# A nanobody against a thioredoxin family protein

An arginine stands on a strand of the target, a thioredoxin family protein from a Bacteroidota bacterium, with a helical surface to one side and an acidic loop to the other. A nanobody is modelled across this site. All structures and effects here come from computation, not experiment.

Target: MKKGIIILLWIVLMPANSCRTGDPNDAGIFVADADYIQIVLFHLEQRCESCNAVENETLWLLEEEYSEEVLSGELRFIPLNFQTESGKKAARLLRASGQTLFVVKGDSIEDLTSPAFMYASTHPDYYQEALRTVLDKYLE

Starting nanobody: QVQLVESGGGLVRTGGSLRLSCAASGSISSRDIFKWYRQAPGLQREWIATILSDGSTNYASSVEGRFTGSRENEETVYLYLNNLEPEDTAVYYCEVYKPFTPQYYWGQGTQVTVSS

Co-folded model of the target and the binder:
Amino acid sequence: MKKGIIILLWIVLMPANSCRTGDPNDAGIFVADADYIQIVLFHLEQRCESCNAVENETLWLLEEEYSEEVLSGELRFIPLNFQTESGKKAARLLRASGQTLFVVKGDSIEDLTSPAFMYASTHPDYYQEALRTVLDKYLE
Amino acid sequence: QVQLVESGGGLVRTGGSLRLSCAASGSISSRDIFKWYRQAPGLQREWIATILSDGSTNYASSVEGRFTGSRENEETVYLYLNNLEPEDTAVYYCEVYKPFTPQYYWGQGTQVTVSS
């Protein structure tokens, strides 16, 4: 494995803590017109229990039942802090108005906010079935 | 932690070719996914290629047939840009994605400029 090569001029000017300013290393992004499925969780900087539950149940489902699709690049989970620049941009594109869960493929957007935030903590199988249904549809 | 360095960009005439390189260092595993993106001034970053650990590749329709990705080893991928057009002018970025954490790592990009 190659040792680190430090190339970034403005990283040299900033401490590691401040490399978040315009630094692509710190954020996932939502990409319009991607040919892969994007599961986008919009959350606040200070996450609530339900946001953590949605994330945890999503990751569990993906690793247990969709690991091949994730590893092939057909499917990606993207938790986004909607208080950041990239989160605000994605929220405008998807017309998100708060904590939400979307599944996106091409022009298709499925809003799973209700089953995600209502059930991930209390009835995770209900959330996972809603998510599975959409993912199986988009993977056909 | 992962650090990425893109290189190989430059100024080229319409119809020309370039080879971009992305070198990763740090904690790379066989499950990590490399992707190439580009961003023209004032536009959103656009996905252009995915390169998997087994060397298999996928491309955006806008570049399929003209661009070819390849994987030298677990830490190094290439993107061959052929038949370049002025519309291909952009900063080209390499990304490593760790899917089950998830984590994203980006390089600083390499500028490709295609003149008419």

Residues are numbered sequentially along each chain, not by an antibody scheme. Each design is compared with the reference, the best design so far.

## CDR3 along the strand

Would mutating binder Tyr97 to Glu and Tyr104 to Ser make a stronger or weaker candidate?

Prediction: weaker, with no dependable pose. Both tyrosines rested on target Arg76 and hydrogen-bonded to the Phe77 backbone, and Tyr104 also covered Ala27 and Gly28. Glutamate could pair with arginine, but that apparently cannot make up for removing both rings.

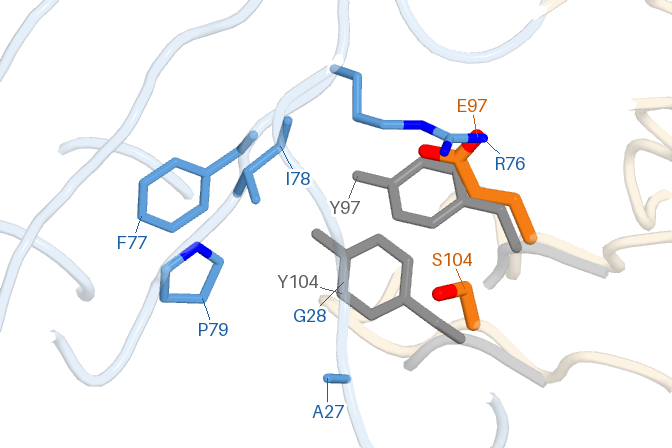
Tyr97 to Glu and Tyr104 to Ser, overlaid on the reference pose near Arg76 and Phe77, with old side chains gray, new ones orange and target residues blue. In every panel, a dashed line is a polar contact in that particular model; the text counts only contacts that most of the models share.

## The helical surface

Does the binder hold more tightly with Phe100 to Leu and Thr101 to Ser?

Prediction: no, binding is weaker and the pose uncertain. Phe100 lay against target Glu63, Ser67, Val70 and Leu71, while Thr101 only grazed Glu55 and Leu59. The lost ring is the likelier cause, though the mutations are not separated.

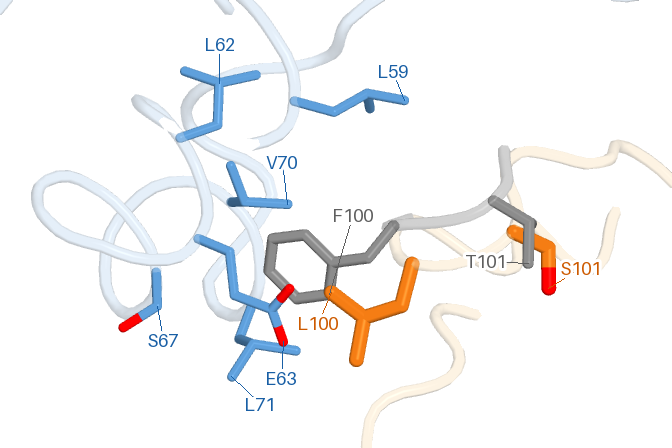
Phe100 to Leu and Thr101 to Ser, overlaid on the reference pose near Glu63, Val70 and Leu71.

Say we engineer Phe100 to Lys into the binder. Gain, loss or no real change?

Prediction: loss, and no convincing pose emerges. Lysine might reach target Glu63, but a flexible, charged chain is probably a poor cover for Val70 and Leu71.

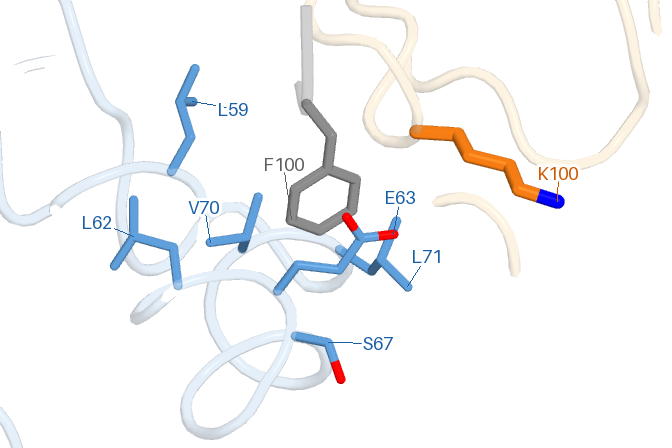
Phe100 to Lys, overlaid on the reference pose near Glu63 and Val70.

How do binder mutations Ile33 to Phe and Phe100 to Trp affect affinity?

Prediction: affinity decreases, and the placement is unreliable. Ile33, in CDR1, shared target Leu71 with Phe100. Enlarging both may crowd that spot.

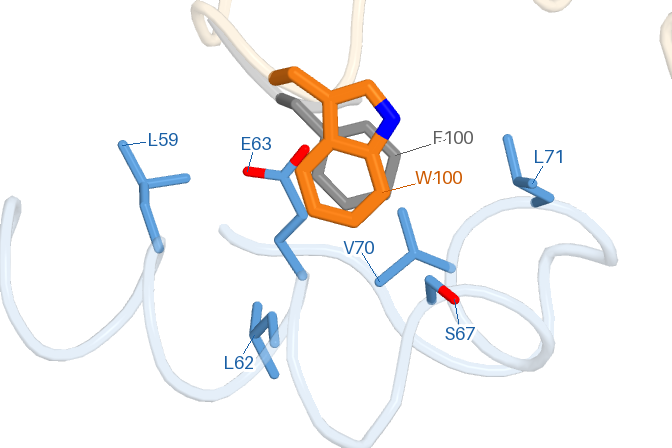
Phe100 to Trp beside Val70 and Leu71.

How does binding shift, if at all, with binder Pro99 to Leu?

Prediction: it shifts downward, without a settled pose. Pro99 touched target Val70. Leucine is also nonpolar, so the cost may lie in losing proline's restraint on the CDR3 backbone.

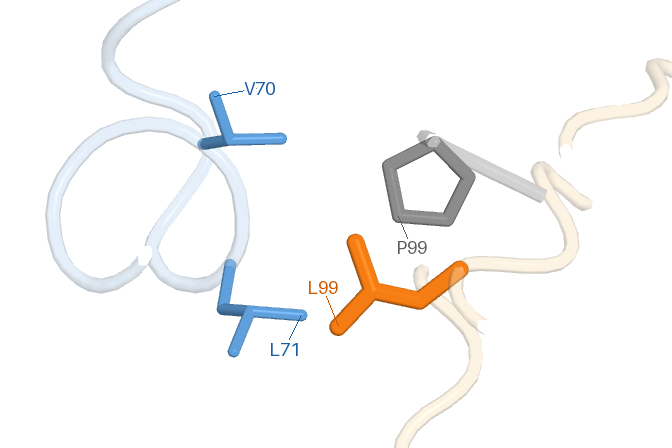
Pro99 to Leu, overlaid on the reference pose near Val70 and Leu71.

Would binder Pro102 to Trp give a stronger or weaker candidate?

Prediction: weaker, it seems, with the pose in doubt. Pro102 sat against target Leu59 and Pro79, where helix meets strand. Tryptophan may be too bulky there, and it also frees the backbone.

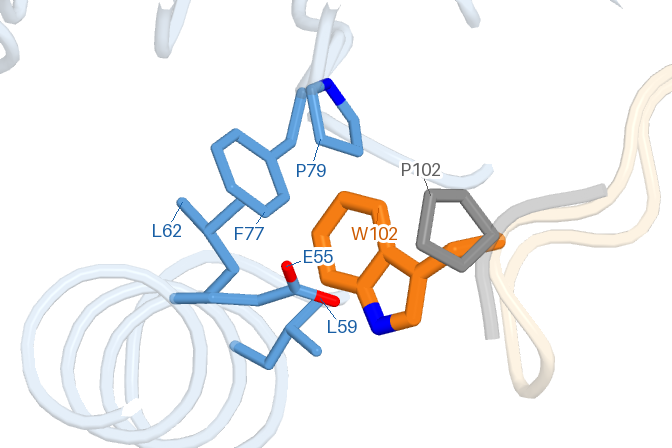
Pro102 to Trp, overlaid on the reference pose near Leu59 and Pro79.

## The edges and the central strand

Does the binder hold more tightly with Leu52 to Asp and Gln103 to Arg?

Prediction: yes, and both mutations enter the reference. In CDR2, Asp52 touches target Ser72, as leucine did. Gln103 had no steady partner, whereas Arg103 forms a salt bridge with target Asp26, despite lying near Arg20.

Binder Lys35 and Ser53 also gain hydrogen bonds to the backbones of target Gly73 and Leu71, respectively, while Pro99 leaves Val70. The salt bridge is a plausible contributor, but neither mutation can take sole credit.

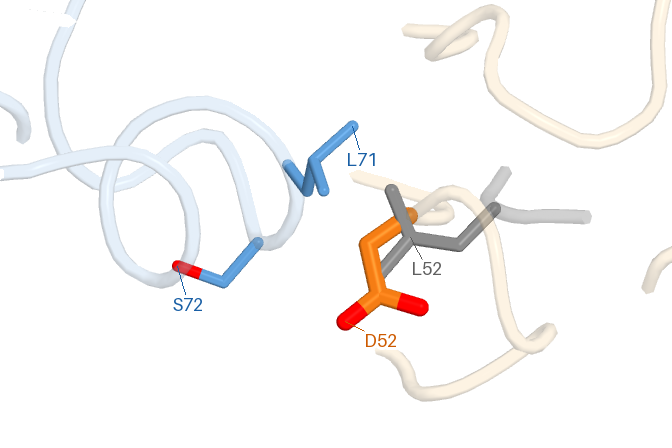
Leu52 to Asp beside Leu71 and Ser72.

Say we engineer Tyr97 to Ile into the binder. Gain, loss or no real change?

Prediction: a large loss, with no trustworthy pose. Tyr97 lay against target Arg76. An aromatic face suits arginine's flat, charged end, and isoleucine offers no such face.

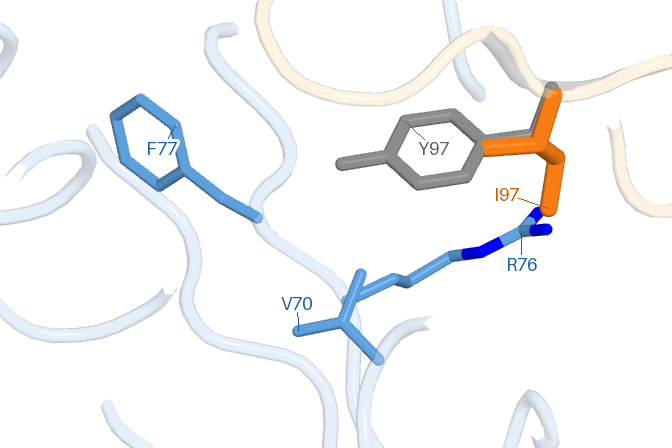
Tyr97 to Ile, overlaid on the reference pose near Arg76 and Phe77.

What does binder Asp52 to Thr do to affinity?

Prediction: affinity increases, and Thr52 is carried forward. It still touches target Ser72. Binder Trp106 gains packing against Ala27, while Ser53 loses its bond to Leu71. A small, neutral side chain may be easier to shield from water than aspartate, but the contacts do not clearly explain the gain.

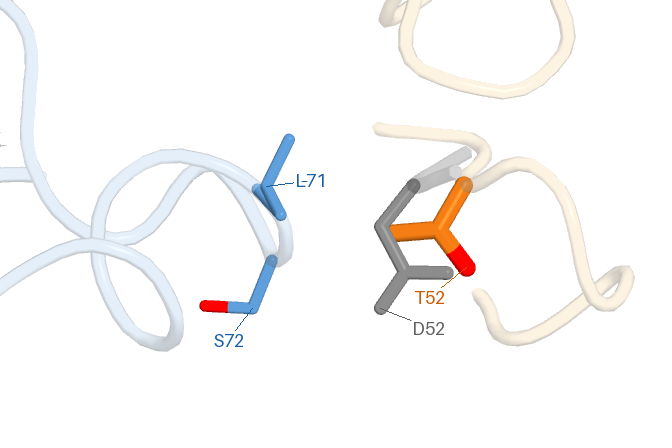
Asp52 to Thr beside Leu71 and Ser72.

## The helix and its junction with the strand

How does binding shift with binder Pro102 to Val?

Prediction: it shifts downward. Valine keeps target Leu59 and Pro79 but misses Phe77, which proline reaches in this reference. Binder Phe100 also loses its contact with Leu62. Since both valine and tryptophan fare worse, proline's shape and rigidity probably help seat the loop.

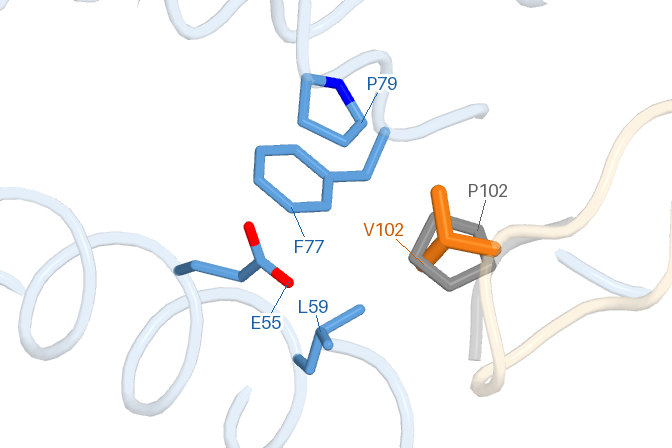
Pro102 to Val beside Leu59, Phe77 and Pro79.

Would binder Phe100 to Trp, on its own, make a stronger or weaker candidate?

Prediction: weaker. Tryptophan retains target Leu62, Glu63, Ser67 and Val70 but loses Leu71. Binder Pro99 regains Val70, while Pro102 slips off Phe77. The larger ring seems to nudge the loop, suggesting that fit matters here as well as aromatic character.

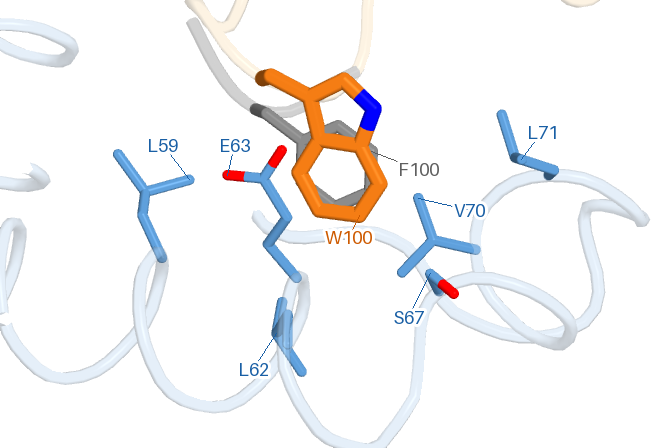
Phe100 to Trp near Leu62, Val70 and Leu71, with the old binder overlaid on the new pose.

Does the binder hold more tightly with Ile33 to His and Thr101 to Ser?

Prediction: no, binding is far weaker and the pose unresolved. Ile33 gave target Leu71 a nonpolar partner, a role that polar histidine may fill poorly. Thr101 hardly met the target, but it could shape CDR3, so the blame remains shared.

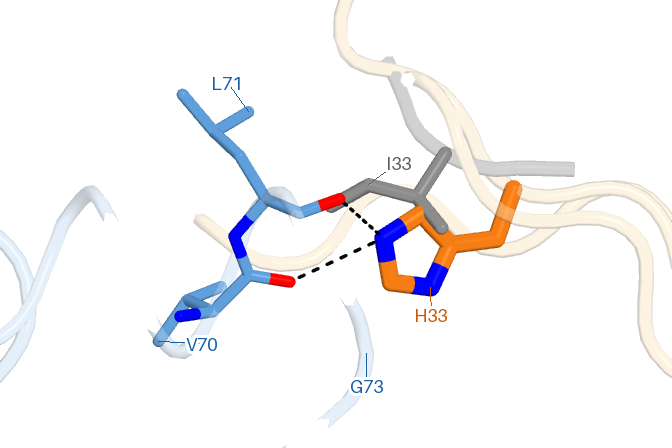
Ile33 to His beside Val70, Leu71 and Gly73.

## The strand and the acidic loop

Say we engineer Tyr97 to Val into the binder. Gain, loss or no real change?

Prediction: a large loss, and the binder finds no clear placement. Like isoleucine, valine is branched and nonpolar, and it probably cannot replace the ring against target Arg76.

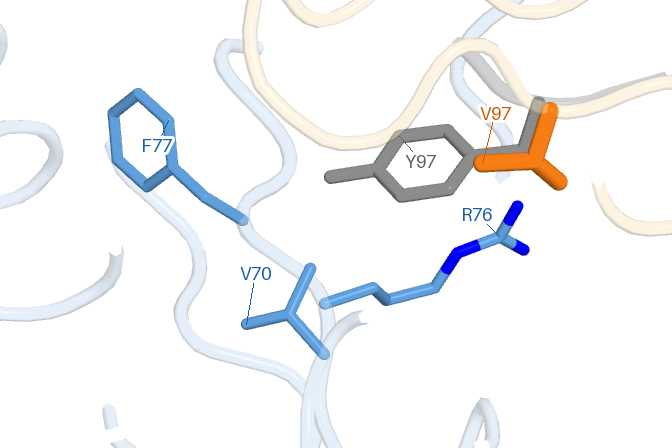
Tyr97 to Val, overlaid near Arg76 and Phe77.

What does binder Tyr104 to Phe do to affinity?

Prediction: affinity increases greatly, and this design becomes the reference. The ring keeps target Ala27, Gly28 and Ile78 and now reaches Pro79. It gives up Arg76 and the hydrogen bond to the Phe77 backbone, while binder Phe100 loses Leu71.

Removing the hydroxyl may let the ring settle into more nonpolar surroundings. A buried polar group must repay the cost of leaving water, and this one's hydrogen bond perhaps did not.

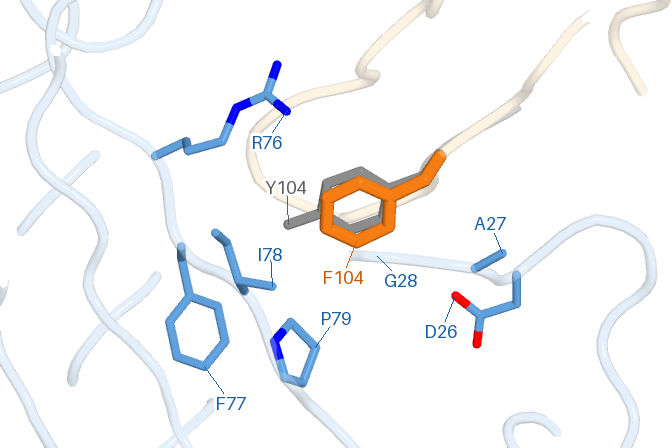
Tyr104 to Phe among Ala27, Gly28, Ile78 and Pro79.

How does binding shift with binder Tyr97 to Leu and Tyr105 to Lys?

Prediction: it shifts sharply downward, leaving no credible pose. Tyr97 rested on target Arg76 and bonded to the Phe77 backbone, whereas Tyr105 only brushed Pro24. The isoleucine and valine results point to position 97, although Lys105 may contribute.

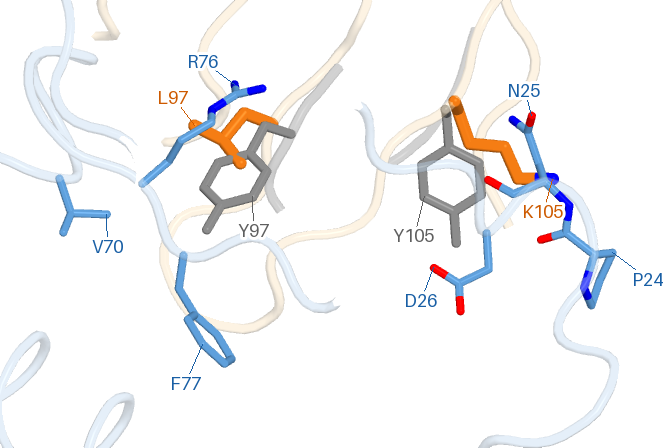
Tyr97 to Leu and Tyr105 to Lys, overlaid on the reference pose near Pro24, Arg76 and Phe77.

## What this target wants

The best design carries Leu52 to Thr, Gln103 to Arg and Tyr104 to Phe. It is predicted to bind far better than the starting nanobody, with a confidently modelled interface.

Final nanobody: QVQLVESGGGLVRTGGSLRLSCAASGSISSRDIFKWYRQAPGLQREWIATITSDGSTNYASSVEGRFTGSRENEETVYLYLNNLEPEDTAVYYCEVYKPFTPRFYWGQGTQVTVSS

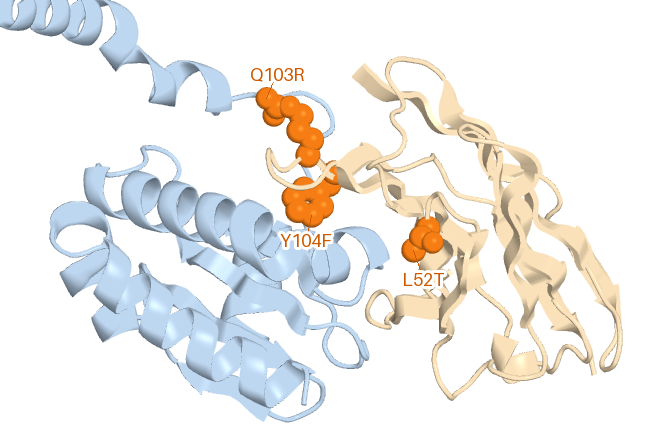
The final complex, with the target pale blue, the binder pale orange and the mutated side chains as orange spheres.

The predictions favor aromatic rings at three binder positions: Tyr97 against target Arg76 and the Phe77 backbone, Phe100 on the helical surface from Leu62 to Val70, and Phe104 over Ala27, Gly28, Ile78 and Pro79. They also favor keeping prolines at 99 and 102 and a small, neutral threonine at 52. Ile33 looks worth preserving against target Leu71, though it is never changed alone.

Charge complements this packing in the final model. Binder Arg31 pairs with target Glu63, Glu95 with Arg76, and Arg103 with the acidic loop, now through Asp23. Framework residues Tyr37, Arg45, Trp47 and Trp106 cover the target from Ala27 to Tyr36, but their roles are untested.

The predictions discourage aliphatic replacements at 97, a charge or larger ring at 100, and replacing either proline. At 104, they favor keeping the ring and leaving off the hydroxyl.